# Tuning a helical minibinder against a bacterial aldolase

The target is a putative 4-hydroxy-4-methyl-2-oxoglutarate aldolase from bacteria, and the chain used here may be just one domain of it. The binding site is a patch of strands and loops, met by two helices of a 68-residue minibinder.

Target sequence: MITPNKTAEILGKFPTATIYEAAGKVGDMSPNIRPIVPEKSLSGIAYTVKIFPNDTKAVILALEEAPKGSVLVIDAGGTNRSAVWGGSSSLVSSIRGIAGCVTNGSVRDVRELIKIGIPVYAAGISPRGTLKNHEGWSKKTISVGGVSISTGDYIIADEDGVLVVEASMGIKLCELAEKQFEAEHLREKRIKMGETLSTILGIEKSGN

Starting binder: SEREREIRELEFSLEHAEEDHERVLRQHRRRYGGGNSPEARADLREIREDYQEYREELEKMLEEARRQ

This is the structural model for those sequences.
């Protein structure tokens, strides 16, 4: 039996588009959640955080509590006016082994985020800071990017966006993603050998 | 004003919370196939309690902002 961390590692070897197809075309977050740190893919175990608007106390507490290999998934509470993640959060992550951050909020300190190299996916960039007055929640089921996430779900992300895999499906999806990846490789070989895409996909052409 | 902006932002947050709650409920139904096992019922109860607590706190913040 493979561990959740090993499962995340295996899933992270595949493009998100490949996993999306293998999963039955589900789990994709809204396309407005974009990679902030270029060329840094992400895989790990979701650690969910729900904050009150413009208040990051729960994020700070989660950075201290989340296990190594966690991806902090932060529901910013319906606004992206303030940065919920910055250079300090990425630095703490690099020290504590937090795998990355995904949020429907904004982030800041982009130059520093890139230098530190922890993957960050966000819906905006803003220099505006937050209050730290209200405890939110951690480890509850939340919604980010139109997808519900529970702590323990798998987060896979790359340049195409963020994909969520339910915890119960992770092991099976490793097998399905491998099959999908092989099928895609075969398709690429057929294209390189001169077959048309309409032929490969079985698309009918109008003809008389 | 700053107060007016805070009020509007809290109002948007309440609308967002309701929409997200509905999405979380739909995912619960999908994950459990609409079943009513002890695990499904416990998870549903927690989802509802968490939403109620979050919404009540937002409403308190909004009421306070309107009074100030």
């Amino acid at each position: 039996m493979i561990t959740p961390n090993k499962t995340a590692e295996i899933l992270g070897k595949f493009p998100t588009a490949t996993i999306y197809e293998a999963a039955g075309k589900v789990g994709d977050m809204s396309p407005n959640i974009r990679p902030i740190v270029p060329e840094k893919s992400l895989s790990g175990i979701a650690y969910t955080v729900k904050i009150f608007p413009n208040d990051t106390k729960a994020v700070i507490l989660a950075l201290e509590e989340a296990p190594k290999g966690s991806v902090l998934v932060i529901d910013a509470g319906g606004t992206n006016r303030s940065a919920v993640w910055g250079g300090s959060s990425s630095l703490v992550s690099s020290i504590r082994g937090i795998a990355g951050c995904v949020t429907n909020g904004s982030v800041r300190d982009v130059r520093e985020l890139i230098k530190i190299g922890i993957p960050v996916y966000a819906a905006g960039i803003s220099p505006r800071g937050t209050l730290k007055n209200h405890e939110g929640w951690s480890k509850k089921t939340i919604s980010v990017g139109g997808v519900s996430i529970s702590t323990g779900d798998y987060i896979i992300a790359d340049e195409d966006g963020v994909l969520v895999v339910e915890a119960s499906m992770g092991i099976k999806l490793c097998e399905l993603a491998e099959k999908q990846f092989e099928a895609e490789h075969l398709r690429e070989k057929r294209i390189k050998m001169g077959e048309t895409l309409s032929t490969i996909l079985g698309i009918e052409k109008s003809g008389n | 004003s700053e107060r007016e902006r805070e009020i509007r932002e809290l109002e948007f947050s309440l609308e967002h919370a309701e929409e997200d709650h509905e999405r979380v409920l739909r995912q619960h139904r999908r994950r459990y196939g609409g079943g009513n096992s002890p695990e499904a019922r416990a998870d549903l109860r927690e989802i509802r309690e968490d939403y109620q607590e979050y919404r009540e706190e937002l409403e308190k913040m909004l009421e306070e902002a309107r009074r100030q």

At the outset, the binder's first helix runs from the target loop containing Gly77, Gly78 and Thr79 to the strand residues Ser143 and Ser148. Its second helix covers an aromatic patch formed by target Phe52, His134 and Trp137. Every structure and binding effect described here is computed, and none is measured.

Each round makes one mutation in the parent, meaning the best design so far.

## Round 1: Asp50 to Gln

Asp50, on the binder's second helix, rests against target Lys140 and forms a salt bridge with it. What happens when neutral glutamine takes its place?

The mutation is predicted to be harmless but no help, so the parent stays. Gln50 still lies against Lys140, while the salt bridge disappears, as does a hydrogen bond from binder Glu9 to target Thr79. The charge pair seems to add little, as is common near solvent.

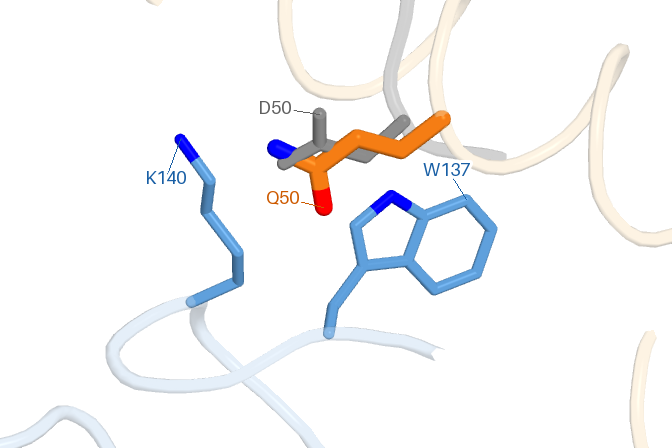
Binder Asp50 (gray) to Gln (orange), with target Trp137 and Lys140 in blue. Here and below, any dashes link polar atoms that lie close in one sampled model; only those that persist from model to model count as bonds in the text.

## Round 2: His16 to Gln

On the first helix, binder His16 lies against target Gly77 and Gly78. How does a flexible amide compare with the ring?

Glutamine is predicted to strengthen binding and joins the parent. It keeps the Gly78 contact, and farther along the helix binder Gln27 gains a hydrogen bond to target Glu166. Glycines leave their backbone exposed, which may suit an adaptable polar side chain, though the benefit could also come from the distant bond.

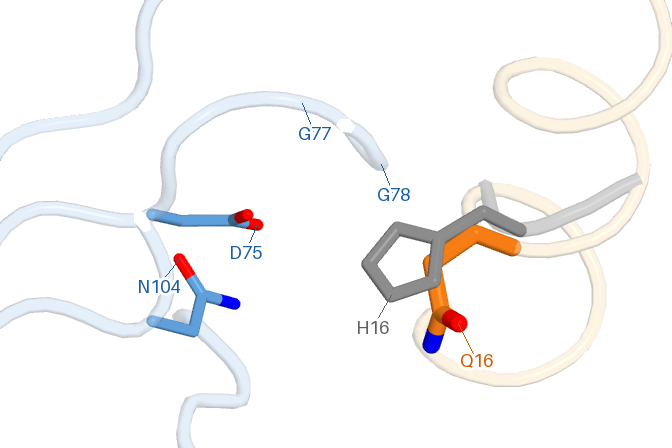
Binder His16 to Gln, near target Asp75, Gly77, Gly78 and Asn104.

## Round 3: Tyr54 to Thr

Tyr54 of the second helix nestles among target Lys50, Phe52 and Trp137 and hydrogen-bonds to the backbone of Ile51. What follows from swapping it for threonine, which also has a hydroxyl?

This variant scores far below the parent and is dropped. The calculation cannot place the binder reliably, so there are no new contacts to read. Threonine is probably too short to fill the ring's space or reach the target backbone.

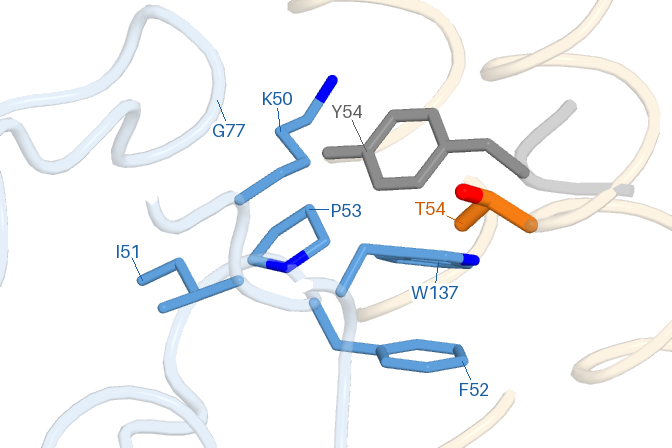
Binder Tyr54 to Thr, with target Lys50, Ile51, Phe52 and Trp137.

## Round 4: Ser13 to Ala

Binder Ser13, in the first helix, hydrogen-bonds to the backbone of target Gly77. Does it matter if alanine removes the hydroxyl?

The modelled interaction is about as strong as before, and serine stays. Ala13 only grazes target Pro53, Gly77 and Gly78. Binder Glu9 also lets go of target Thr79, and binder Gln27 loses its bond to target Glu166, suggesting that none of these contacts is decisive.

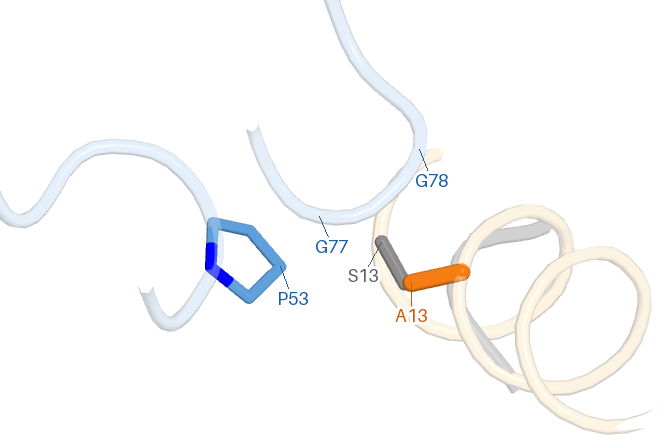
Binder Ser13 to Ala, beside target Pro53, Gly77 and Gly78.

## Round 5: Arg5 to Val

Near the start of the first helix, binder Arg5 brushes target Arg81. What does uncharged valine do here?

The calculation has no real preference, so the parent is kept. Val5 makes the same glancing contact, as might be expected at the rim of an interface.

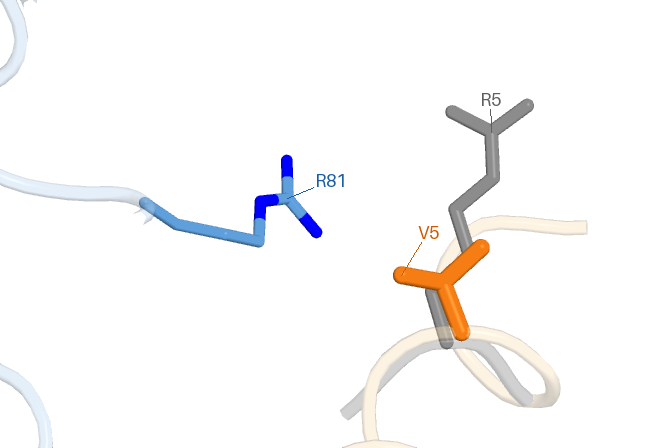
Binder Arg5 to Val, with target Arg81.

## Round 6: Glu9 to Ser

One turn along, binder Glu9 hydrogen-bonds to target Asn54 and Thr79 and leans on the latter. How does the design respond to serine, a smaller hydrogen-bonding residue?

Serine is predicted to weaken binding greatly and is discarded. No dependable bound arrangement emerges. The loss of glutamate's reach, its negative charge or both may be responsible, and this round cannot separate them.

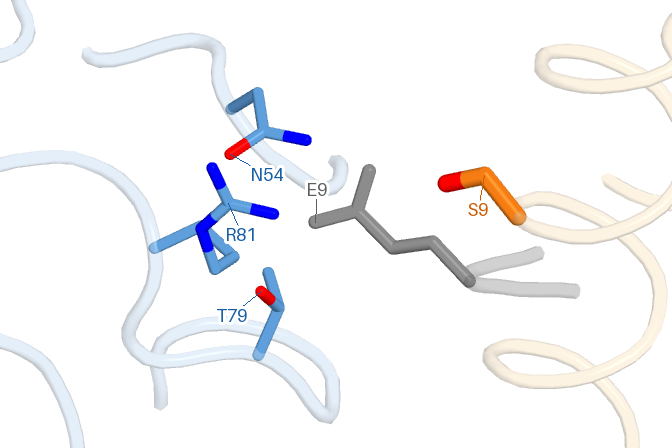
Binder Glu9 to Ser, with target Asn54, Thr79 and Arg81.

## Round 7: Arg23 to Val

Arg23 of the first helix hydrogen-bonds to target Ser143 and the Gly146 backbone, and lies across Gly146 and Val147. It also has a backbone hydrogen bond with target Ser148. What comes of trading it for a compact, nonpolar valine?

The modelled interaction gets stronger, and Val23 is carried forward. It sits against target Ser143, Gly146, Val147 and Ser148 without those hydrogen bonds, while binder Glu9 loses contact with target Thr79. Valine plausibly covers this surface without the cost of immobilizing a long, charged side chain and stripping away its water.

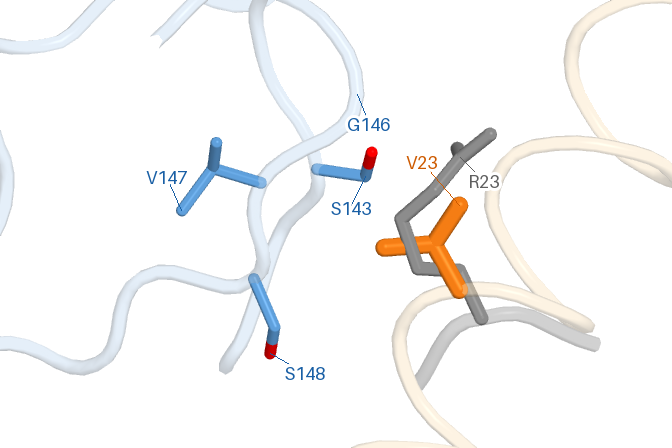
Binder Arg23 to Val, with target Ser143, Gly146, Val147 and Ser148.

## Round 8: Arg5 to Glu

In this parent, binder Arg5 presses against target Arg81, close to the positive charges of both Arg81 and Arg128. Does reversing its charge change the prediction?

The variant scores level with the parent and is not adopted. Glu5 hardly reaches Arg81, although binder Glu9 regains its hydrogen bond to target Thr79. Any relief from repulsion may be small, or offset by the lost packing.

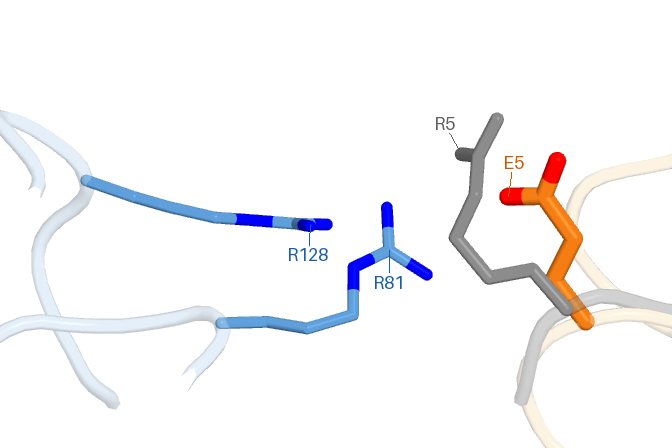
Binder Arg5 to Glu, with target Arg81 and Arg128.

## Round 9: Glu9 to Arg

Binder Glu9 now hydrogen-bonds to target Asn54. What if it becomes arginine, also long but oppositely charged?

The mutation is disfavored by the calculation, and glutamate remains. Arg9 loses the bond and brings a positive charge near target Arg81. Taken with the serine result, this suggests that position 9 prefers an acid, although charge alone does not explain why serine fared so badly in its own parent.

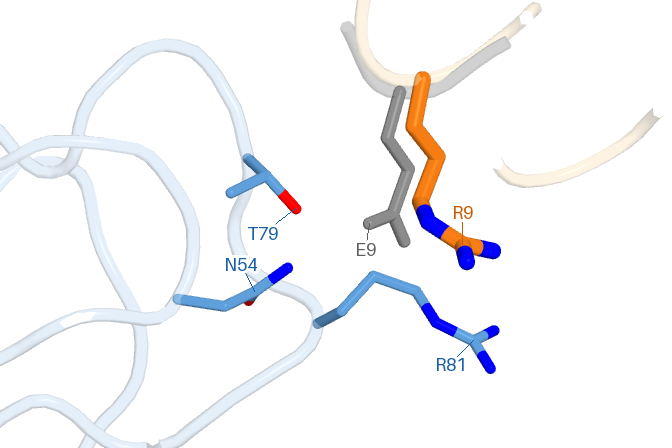
Binder Glu9 to Arg, near target Asn54, Thr79 and Arg81.

## Round 10: Gln27 to Asn

Gln27, late in the first helix, touches target Ser148 and hydrogen-bonds to Glu166. What is the effect of shortening it by one carbon?

Predicted binding hardly moves, and the parent stands. Asn27 keeps the Ser148 contact but loses the hydrogen bond. Binder Arg30 forms a salt bridge with target Glu166, which may compensate.

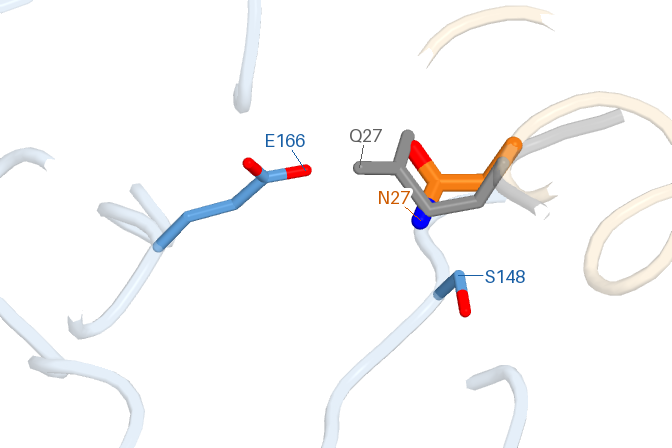
Binder Gln27 to Asn, with target Ser148 and Glu166.

## Round 11: Glu19 to Ile

Binder Glu19 lies in the first helix and has no lasting contact with the target. Does hydrophobic isoleucine make a difference?

It is predicted to be neutral and is left behind. Ile19 finds no steady partner either, so its nonpolar surface presumably has nothing on the target to cover.

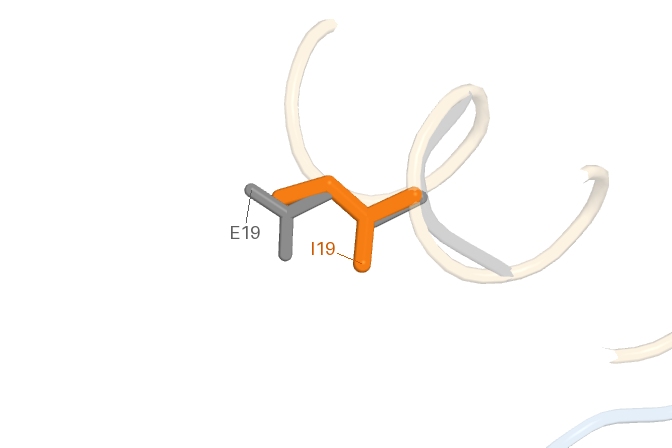
Binder Glu19 to Ile, with no target residue near enough to draw.

## Round 12: Val23 to Ala

Binder Val23 fits against target Ser143, Gly146, Val147 and Ser148. How does a still smaller nonpolar residue fare?

The modelled interaction gets much weaker, so valine is retained. Ala23 merely skims Ser143 and Ser148. Valine's advantage over arginine therefore seems to involve more than shedding length and charge: the side chain needs enough bulk to fill this spot.

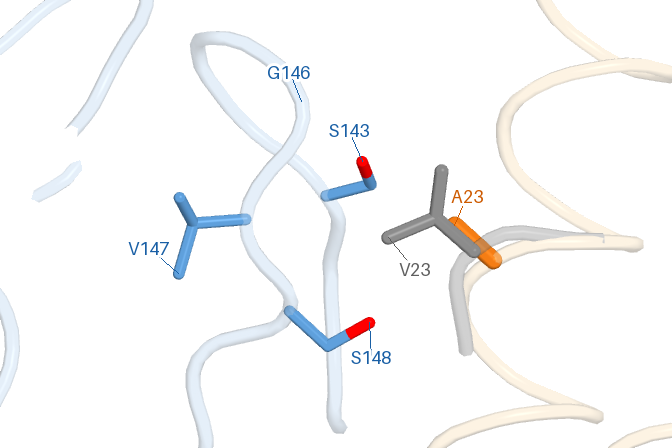
Binder Val23 to Ala, beside target Ser143, Gly146, Val147 and Ser148.

## Round 13: Met61 to Phe

Toward the end of the second helix, the parent's Met61 rests on target Phe52. What happens when an aromatic ring replaces its flexible chain?

Phenylalanine is predicted to be helpful and enters the parent. Phe61 contacts both Phe52 and His134 of the target. Binder Leu10 now meets Phe52 too, and binder Glu53 and Glu57 gain hydrogen bonds to target Trp137 and His134, respectively.

In exchange, binder Val24 leaves target Ile142, binder Glu46 loses its salt bridge to target Lys140, and binder Tyr54 loses its bond to the backbone of target Ile51. A rigid ring probably suits the aromatic patch, and the scattered changes suggest that the binder settles a little differently around it.

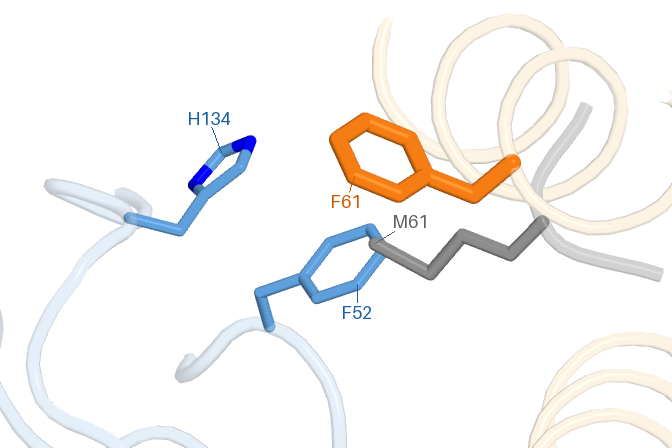
Binder Met61 to Phe, with target Phe52 and His134.

## Round 14: Arg5 to Glu

With Phe61 in place, binder Arg5 sits near the like charge of target Arg128. How does charge reversal play out in this setting?

The variant scores about the same as the parent, which keeps arginine. Glu5 does form a salt bridge with Arg128, but at the rim, water may screen much of the attraction.

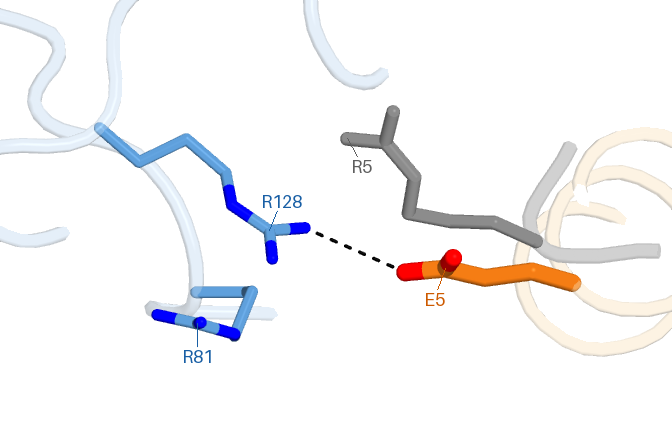
Binder Arg5 to Glu, near target Arg81 and Arg128.

## Round 15: Glu9 to Asp

Binder Glu9 by now makes only faint contact with target Asn54. What does a shorter acid do?

Aspartate is predicted to be harmless, with no gain to carry forward. It touches Asn54 just as lightly. Since serine and arginine are both disfavored, negative charge may matter more here than length, though each replacement is tested in a different parent.

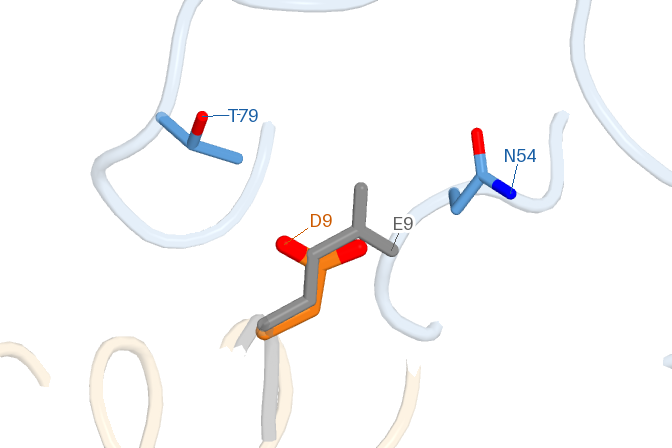
Binder Glu9 to Asp, with target Asn54 and Thr79.

## Round 16: Gln27 to Asn

Binder Gln27 still lies against target Ser148 and bonds to Glu166. How does asparagine compare now that the parent carries Phe61?

The calculation favors neither, and glutamine stays. This time Asn27 preserves both contacts, and binder Arg30 again pairs with target Glu166. The contacts do not explain why the added salt bridge brings no benefit.

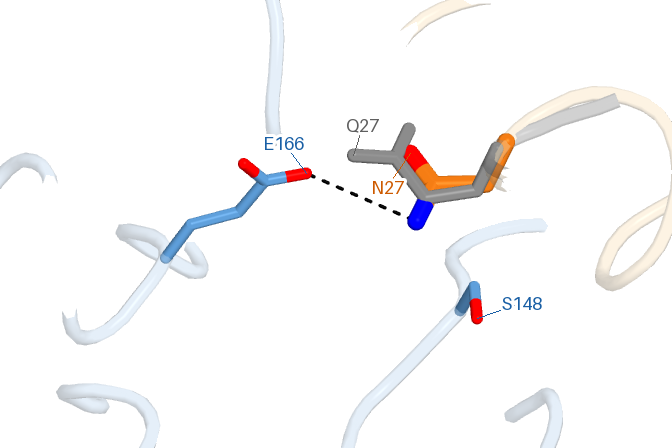
Binder Gln27 to Asn, beside target Ser148 and Glu166.

## Round 17: His21 to Asn

His21, on the binder's first helix, does not engage the target in any sustained way. Does changing it to asparagine affect the result?

Predicted binding is essentially unchanged, and the parent is kept. Asn21 likewise has no stable target contact, which probably accounts for the indifference.

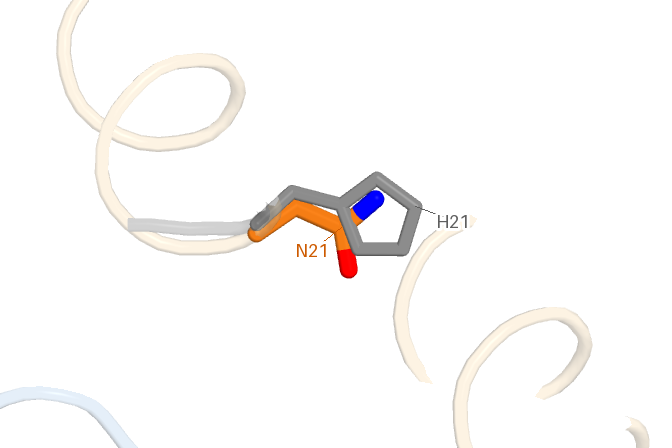
Binder His21 to Asn, with no target residue close enough to show.

## The resulting design

The best design carries His16 to Gln, Arg23 to Val and Met61 to Phe, and its predicted binding is far stronger than that of the starting binder. Its interface is modelled with confidence.

Final binder: SEREREIRELEFSLEQAEEDHEVVLRQHRRRYGGGNSPEARADLREIREDYQEYREELEKFLEEARRQ

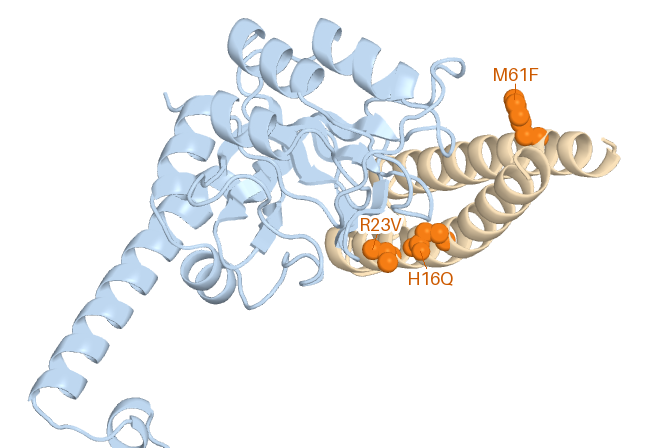
The whole final complex, with the target in pale blue, the binder in pale orange and the side chains that differ from the start as orange spheres.

## What this target wants from a binder

The predictions favor well-fitted packing in two regions. On the binder's second helix, they favor aromatic rings: Tyr54 against target Lys50 and Trp137, and Phe61 against target Phe52 and His134. On the first helix, they favor a compact, branched, nonpolar residue at position 23, where valine covers target Ser143, Val147 and Ser148.

Among the binder's polar positions, glutamine is preferred to histidine at 16, beside the target's glycine-containing loop. Position 9 appears to want an acid, either glutamate or aspartate, even though its direct contacts end up slight.

The mutations to avoid, by these predictions, are shrinking binder Tyr54 to threonine or Val23 to alanine, and putting serine or arginine at position 9. Binder positions 5, 13, 19, 21, 27 and 50 tolerate the replacements tried, and adding or removing peripheral salt bridges does little for predicted binding.